Designing a minibinder against a DUF421 domain-containing protein

The binder covers a mixed surface on its target, a DUF421 domain-containing protein from Paenibacillaceae. An acidic loop with exposed methionine and phenylalanine side chains runs into a helix, and nearby lie a patch of polar amides and another helix bearing arginines. The structures here are computed, and every verdict on binding is a prediction drawn from a model of the interface, not a measurement.

Target sequence: MSETIVKLSQNNALMVEQLRQKGLSDEQIVNDAIARTLPVDDSMFEFDYNELSNFVEQELSTLQSALRDGYQIKYNTIRGIRCWILIVFEQDPVLVFDAGKEAVYATLNKTQQQQLQQVLSHGWQLSVLNEETGEIVIKPIG

Starting binder, a 78-residue miniprotein: SNMKYLSDKQRKILAAVARKHGYNFGVSLEDALKAALKDEKFLKELQKEMGLSSVEEAKIAVVIYAEDHGFDLKGEVQ

Co-folded model of the target and the binder:
Amino acid sequence: MSETIVKLSQNNALMVEQLRQKGLSDEQIVNDAIARTLPVDDSMFEFDYNELSNFVEQELSTLQSALRDGYQIKYNTIRGIRCWILIVFEQDPVLVFDAGKEAVYATLNKTQQQQLQQVLSHGWQLSVLNEETGEIVIKPIG
Amino acid sequence: SNMKYLSDKQRKILAAVARKHGYNFGVSLEDALKAALKDEKFLKELQKEMGLSSVEEAKIAVVIYAEDHGFDLKGEVQ
């Protein structure tokens, strides 16, 4: 049996994690997405959870698998990585936008590093700068 | 120089101008923003309301807004 980790769009991943941050259980997220009764997002992101409901209409099993077993993000952008870290770890990382030097800097413990590594798109690499402090950098591969 | 972030005020301006131009974020935010990127009247008003130097900067603001929602629309402006 393949234990393939499902992939979510960056938008869906951010919405799921914001709903978790608001305190919804995985069961609540699924049920309320189906029923189109997800709460209005009052965060700085102002997510439109109708997008998640639309996804569930076509991809219910994918969402269920992602919540149960984890997910990988299909295609990260530098700002999407920032948003994910901000939502999940409540830390606003430092971004470098310079062409050829794009990077995301954060300080994460080992558990947080493992969690981020699992979701990070294949085109981005996490490197530990200081194992004692948890300072890390995320850069495009290539 | 490239715009790097949108302030909360800028995000609210963008949403308000889009709503005024008939874009319904409640149906599909991604589709609305794709359409807005092709709407010169919307982009010129957004440029004016945000105080931007060009319509190209307004397009960048829309792309950043989309990216803050998890959508990569960079290909729609090239």

Each step makes one swap in the best design so far, initially the starting binder, and is judged against it. A swap is dropped unless it is said to be kept.

1. What happens with tyrosine in place of Leu29, which opens the binder's second helix and hydrogen-bonds through its backbone to the target's Glu51? Predicted affinity decreases sharply, and the model cannot settle on a bound arrangement. Since the original contact uses the backbone, the leucine side chain may matter mainly for holding this region in shape.

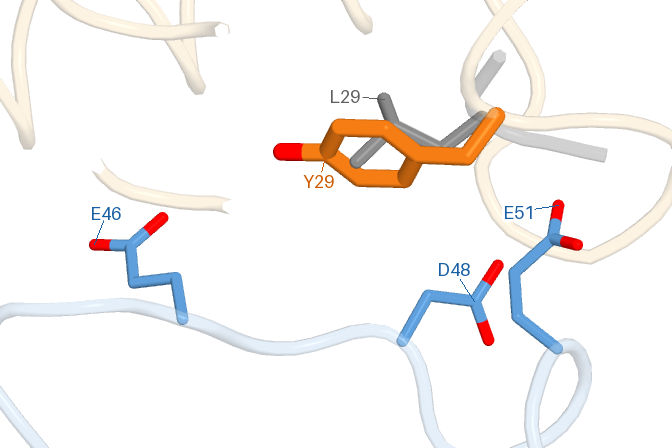
Tyrosine in place of Leu29 near the target's Glu46, Asp48 and Glu51, with the old side chain gray, the new one orange and target residues blue. Each close-up shows one of several predicted models, with close polar atoms joined by dashes; only those that persist from model to model count as bonds in the text.

2. How does leucine fare in place of Ser28, a binder loop residue that just grazes the target's Glu51? The swap is predicted to be very harmful, leaving the binder's position uncertain. A serine just before a helix often caps it with a hydrogen bond, which leucine's side chain cannot supply.

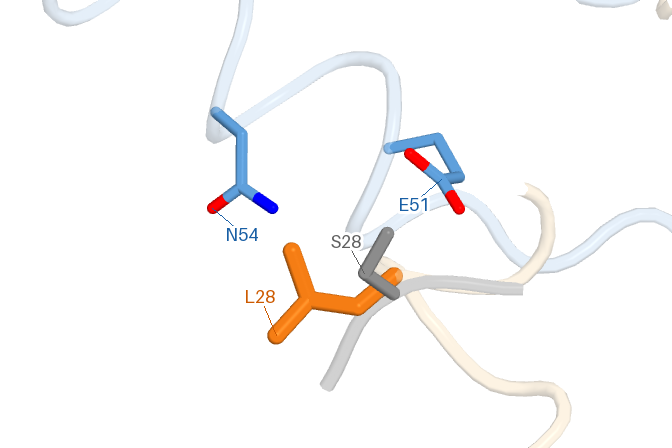
Leucine in place of Ser28, with the target's Glu51 and Asn54.

3. And what of valine in place of the same Ser28, at the fringe of the target's Glu51? Predicted binding is greatly reduced, again with no reliable placement. Valine is smaller than leucine but equally nonpolar, so the missing hydroxyl may matter more than the added bulk.

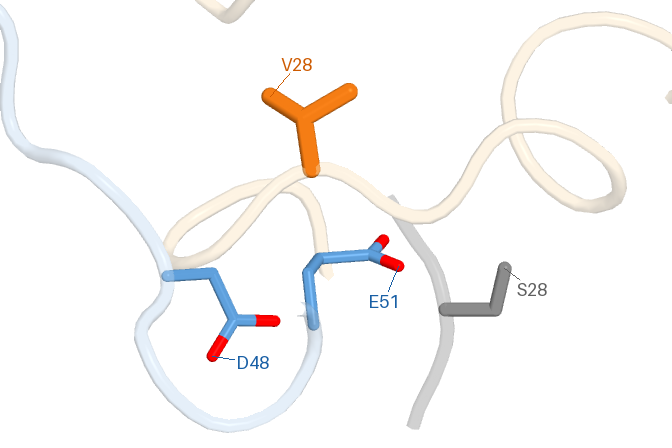
Valine in place of Ser28, with the target's Asp48 and Glu51.

4. The binder's Ile64, in its fourth helix, rests against the target's Arg79. What does serine do in its place? It is predicted to diminish binding severely, and no convincing complex emerges. Arginine has a hydrocarbon stem beneath its charged tip, and serine is probably too short and polar to cover it.

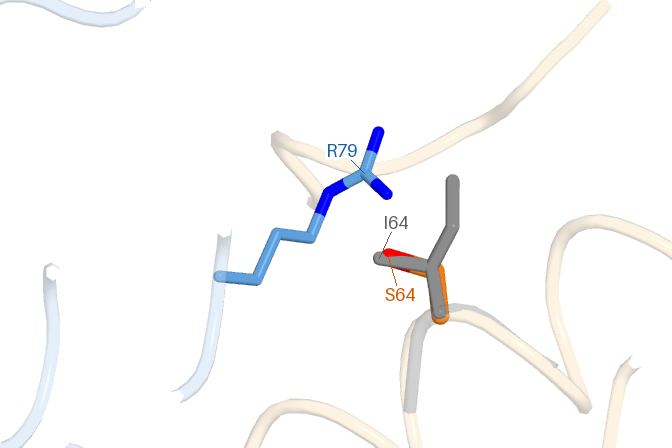
Serine in place of Ile64, with the target's Arg79.

5. What follows from tyrosine in place of Phe71, a binder loop residue lying against the target's Asn11? Predicted affinity increases greatly, and this becomes the best design so far. Tyr71 lies against both Asn11 and Glu51 and hydrogen-bonds to each, while the binder's Glu67 gains a bond to the backbone of the target's Ile78. The added hydroxyl seems to suit these polar neighbors while the ring preserves the packing.

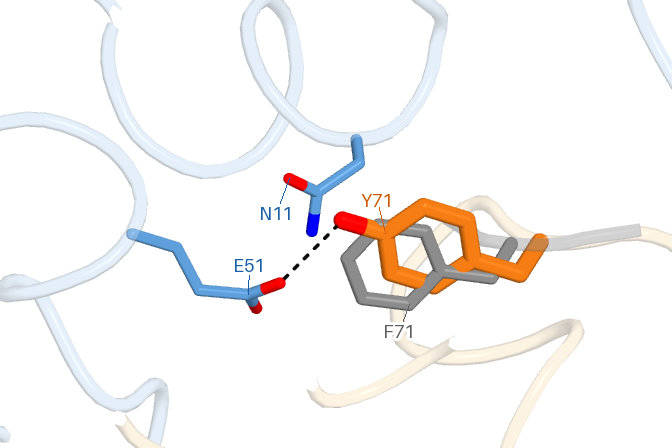
Tyrosine in place of Phe71, with the target's Asn11 and Glu51.

6. Glu67, in the binder's fourth helix, forms a salt bridge with the target's Arg79 and hydrogen-bonds to Thr77 and the backbone of Ile78 and Arg79. What is the effect of alanine in its place? Predicted binding falls a long way. Ala67 still touches Arg79 and bonds to Thr77 through its backbone, but the salt bridge is gone, as are the hydrogen bonds from the binder's Tyr71 and His69 backbone. New contacts between the first helix and the target's Met44 and Glu46 do not compensate, suggesting that the carboxylate anchors this region.

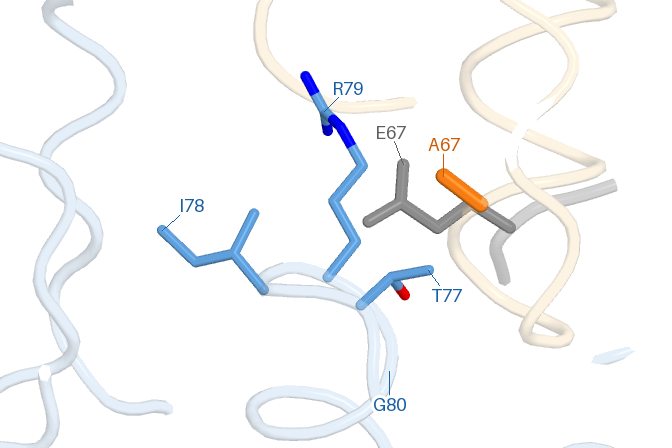
Alanine in place of Glu67, with the target's Thr77, Ile78, Arg79 and Gly80.

7. How about phenylalanine in place of Tyr65, a fourth-helix residue in faint contact with the target's Phe45? This is predicted to boost binding, and it joins Tyr71 in the best design so far. Phe65 leans on the target's Glu46, the binder's Arg11 and Ala15 meet Met44 and Glu46, and its Gly26 forms a backbone bond with Glu51. Glu67 gives up hydrogen bonds but retains its salt bridge. Removing the hydroxyl may let the binder sit closer to the acidic loop.

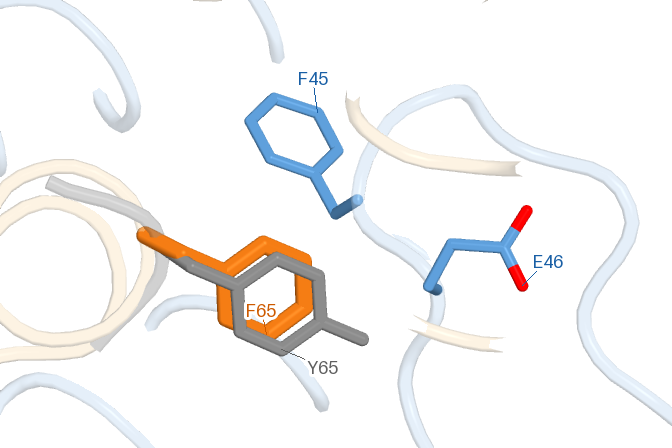
Phenylalanine in place of Tyr65, with the target's Phe45 and Glu46.

8. What comes of proline in place of Phe65, now resting on the target's Glu46? Predicted affinity decreases steeply, and the binder cannot be placed with confidence. Proline removes the ring and lacks the backbone hydrogen a helix needs, so it probably distorts the fourth helix.

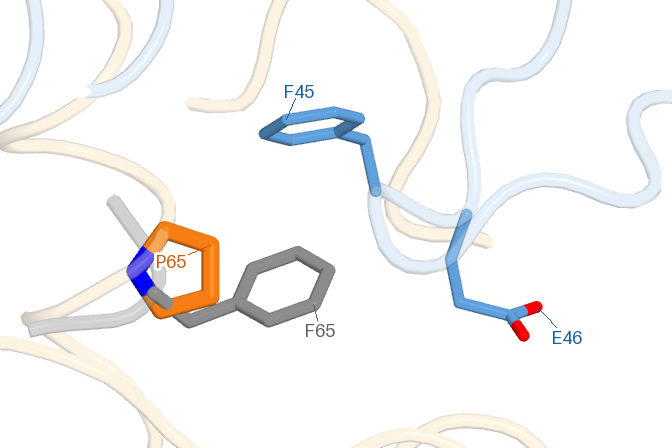
Proline in place of Phe65, with the target's Phe45 and Glu46.

9. How does the design respond to aspartate in place of Ser28, which lightly brushes the target's Glu51? Predicted binding is reduced. Asp28 brings a negative charge close to that of Glu51. Aspartate can cap a helix much as serine does, which may explain why a bound arrangement survives, but the repulsion likely exacts a price.

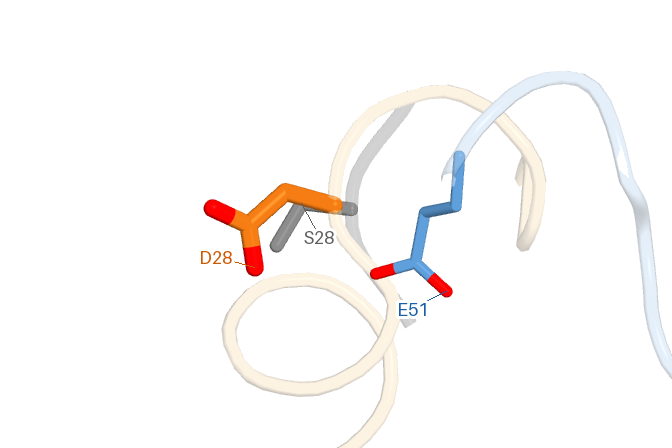
Aspartate in place of Ser28, with the target's Glu51.

10. The binder's Gly26, in a loop, hydrogen-bonds through its backbone to the target's Asp48, Glu51 and Asn54. What changes with aspartate in its place? The swap is predicted to be strongly harmful. The bonds to Glu51 and Asn54 remain, but the one to Asp48 gives way to a close approach of like charges. This acidic spot appears to offer a poor home for another carboxylate.

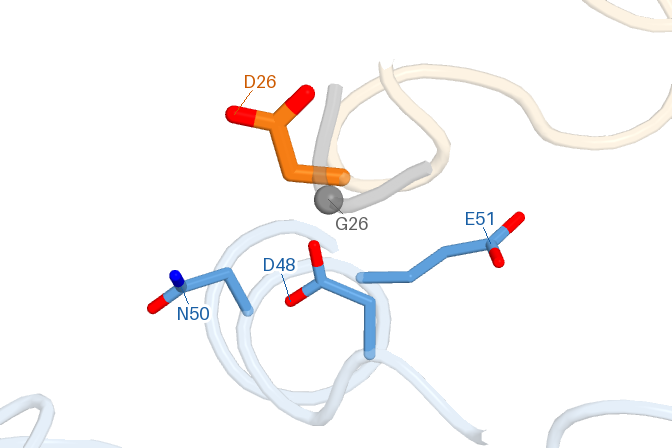
Aspartate in place of Gly26, with the target's Asp48, Asn50 and Glu51.

11. What about glutamine in place of Ile64, the side chain beside the target's Arg79? Predicted affinity decreases. Gln64 still lies against Arg79, and the binder even gains contacts, from Tyr5 to the target's Leu95 backbone and from Asp8 to Met44. The contacts alone do not explain the decline, though both serine and glutamine point to a preference for a nonpolar side chain.

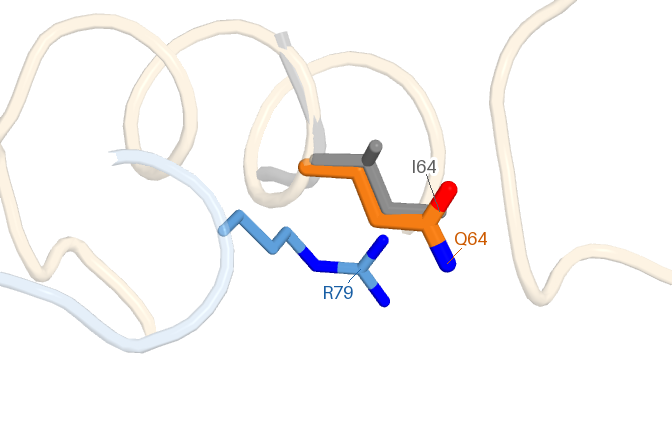
Glutamine in place of Ile64, with the target's Arg79.

12. Gly70 follows the binder's fourth helix and only skims the target's Gln10 and Thr77. How does arginine do in its place? Predicted binding drops drastically, with no dependable model of the complex. Glycine at the end of a helix often adopts backbone angles that other residues resist, and there may also be little room here.

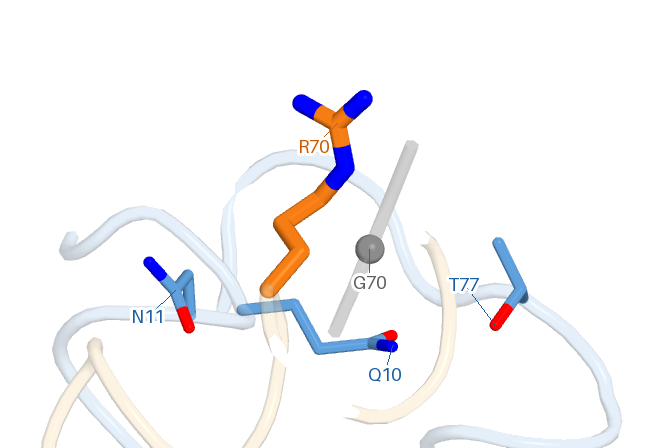
Arginine in place of Gly70, with the target's Gln10, Asn11 and Thr77.

13. What results from isoleucine in place of Lys12, which reaches from the binder's first helix to form a salt bridge with the target's Glu46? It is predicted to diminish binding greatly. Ile12 hardly reaches Glu46, and a new contact between the binder's Asp8 and the target's Met44 does not make up the difference. Losing a positive charge beside the acidic loop is the likely cause.

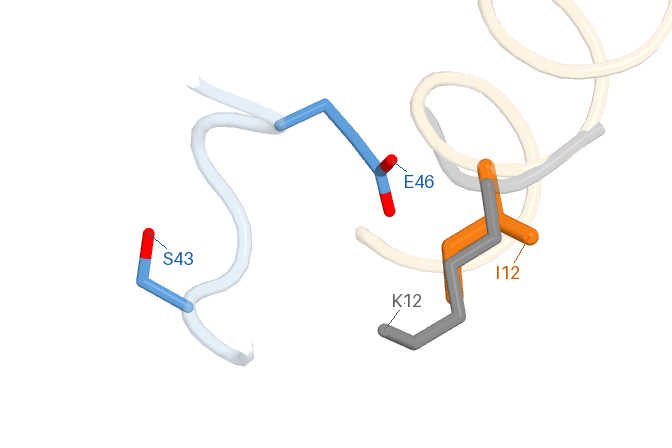
Isoleucine in place of Lys12, with the target's Ser43 and Glu46.

14. The binder's Arg11, also in the first helix, lies against the target's Met44 and near the similarly charged Arg82. What does phenylalanine bring in its place? Predicted affinity decreases dramatically, and the binding position becomes unclear. Any relief from repulsion is apparently outweighed, perhaps because a rigid ring fits less well than a flexible chain.

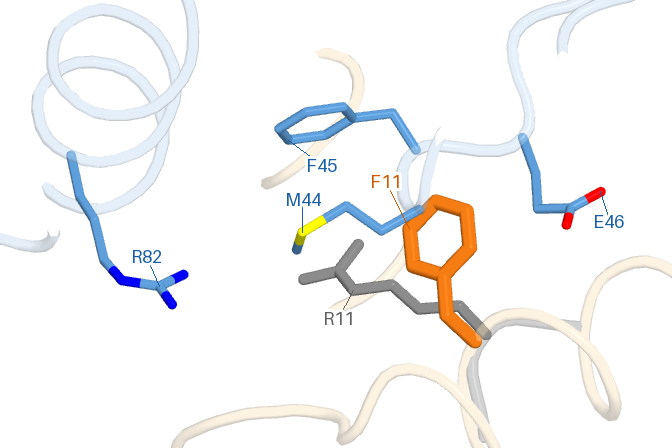
Phenylalanine in place of Arg11, with the target's Met44, Phe45, Glu46 and Arg82.

15. Where does glutamate in place of Ser28, at the edge of the target's Glu51, leave the design? Predicted binding is much reduced, and no trustworthy arrangement is found. Glutamate probably combines aspartate's unwelcome charge with a length less suited to capping the helix.

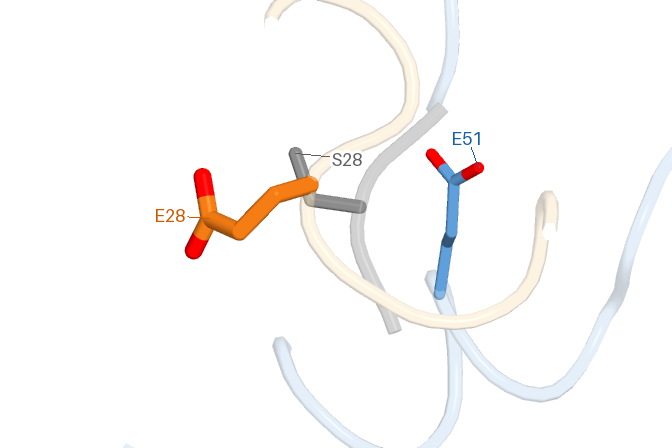
Glutamate in place of Ser28, with the target's Glu51.

16. His69 ends the binder's fourth helix, touching the target's Asn11 and Phe47 and hydrogen-bonding to Asn11 and the Phe45 backbone. What happens with glycine in its place? The swap is predicted to be highly harmful, and the model loses its certainty about where the binder sits. Without a side chain, this position presumably can no longer bridge Asn11 and the acidic loop.

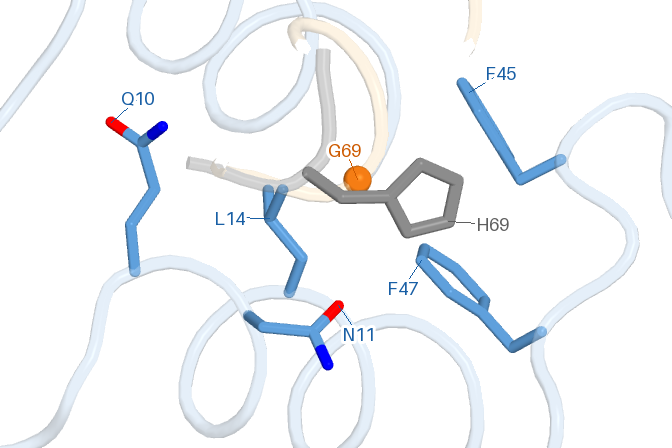
Glycine in place of His69, with the target's Gln10, Asn11, Leu14, Phe45 and Phe47.

17. How does tyrosine fare in place of Asp68, a fourth-helix residue that contacts the target's Cys83 and bonds through its backbone to Gln10? Predicted affinity decreases by a wide margin, with no well-defined complex. The ring may be too large for this spot, and it removes a negative charge near the target's arginines.

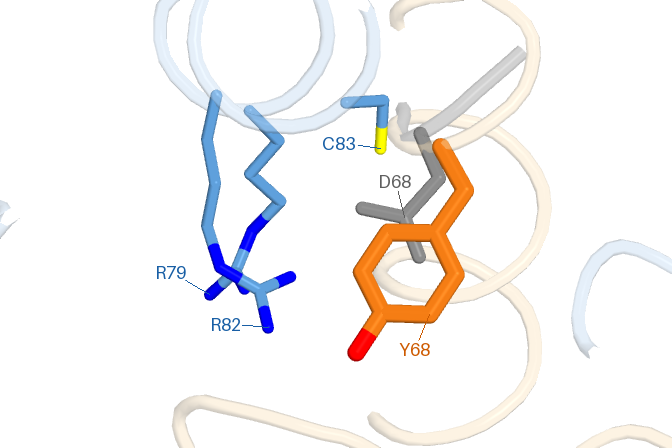
Tyrosine in place of Asp68, with the target's Arg79, Arg82 and Cys83.

18. What is the effect of valine in place of Leu29, whose backbone bonds to the target's Glu51? Predicted binding is heavily reduced, and the binder's placement is doubtful. With both a larger and a smaller side chain faring poorly, leucine's particular shape seems to matter, although its backbone contact does not reveal why.

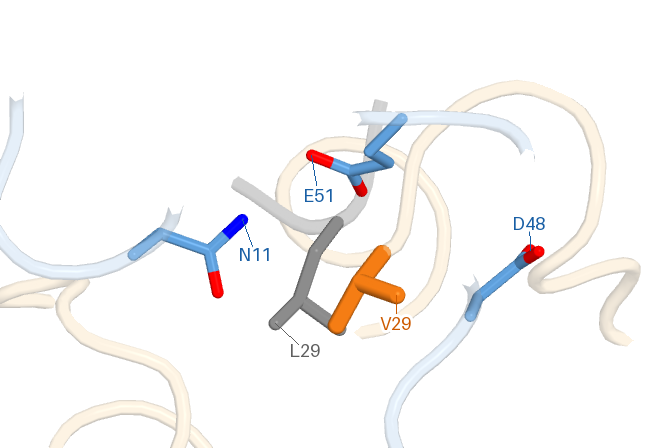
Valine in place of Leu29, with the target's Asn11, Asp48 and Glu51.

19. What does arginine do in place of His69, which links the target's Asn11, Phe45 and Phe47? It is predicted to be helpful, and the swap is kept. Arg69 preserves the histidine's contacts, and the binder's Asp8 now meets the target's Met44. So similar a pattern does not fully explain the gain, but a long, positively charged hydrogen-bond donor plausibly suits the acidic loop.

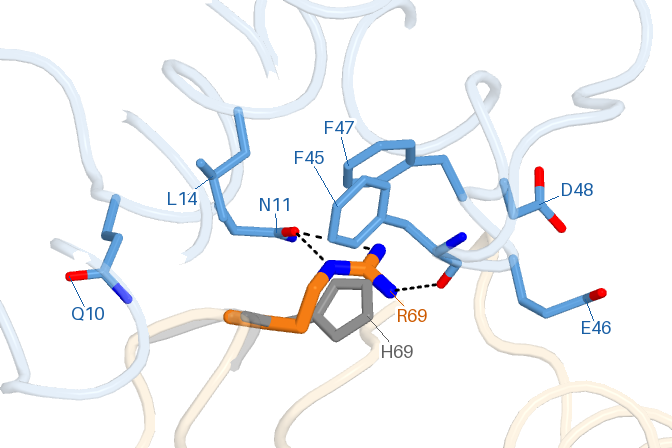
Arginine in place of His69, with the target's Asn11, Phe45, Glu46, Phe47 and Asp48 among the residues drawn.

The best design overall carries Phe65, Arg69 and Tyr71. Its predicted binding is greatly improved over the start, and its interface is modeled with confidence.

Final binder: SNMKYLSDKQRKILAAVARKHGYNFGVSLEDALKAALKDEKFLKELQKEMGLSSVEEAKIAVVIFAEDRGYDLKGEVQ

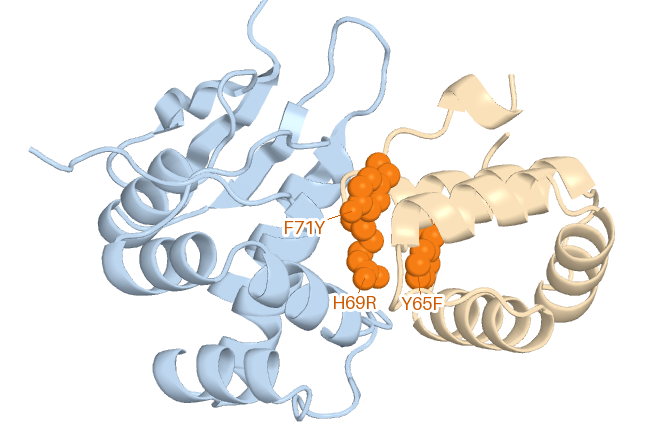
The whole final complex, with the target pale blue, the binder pale orange and the side chains that differ from the start as orange spheres.

What does this target want from a binder? The predictions favor an interface built around the fourth helix and the loop after it. Facing the target's Arg79, they favor nonpolar isoleucine at binder position 64 and glutamate at 67 for the salt bridge, with aspartate at 68 beside Cys83. Position 65 does best with a plain aromatic ring near the acidic loop. Position 69 favors a long, positive hydrogen-bond donor between the target's Asn11, Phe45 and Phe47, and position 71 favors tyrosine against Asn11, although its hydrogen bonds are absent from the final model.

In the binder's first helix, the predictions favor keeping Arg11 against the target's Met44 and Lys12 near Glu46, though that salt bridge is also missing from the final model. The binder's Tyr5 lies against the target's Arg82, Leu95 and Phe97, but no swap tests it. Along the target's Asp48, Glu51 and Asn54, the binder works largely through its backbone, and Gly26, Ser28 and Leu29 outperform every replacement tried.

The predictions argue against adding negative charge beside the target's Asp48 or Glu51, putting proline in the fourth helix, stripping side chains from binder positions 67 or 69, and adding bulk at 68 or 70. Even residues with only faint or backbone contacts, such as the binder's Ser28, Leu29 and Gly70, can be costly to change.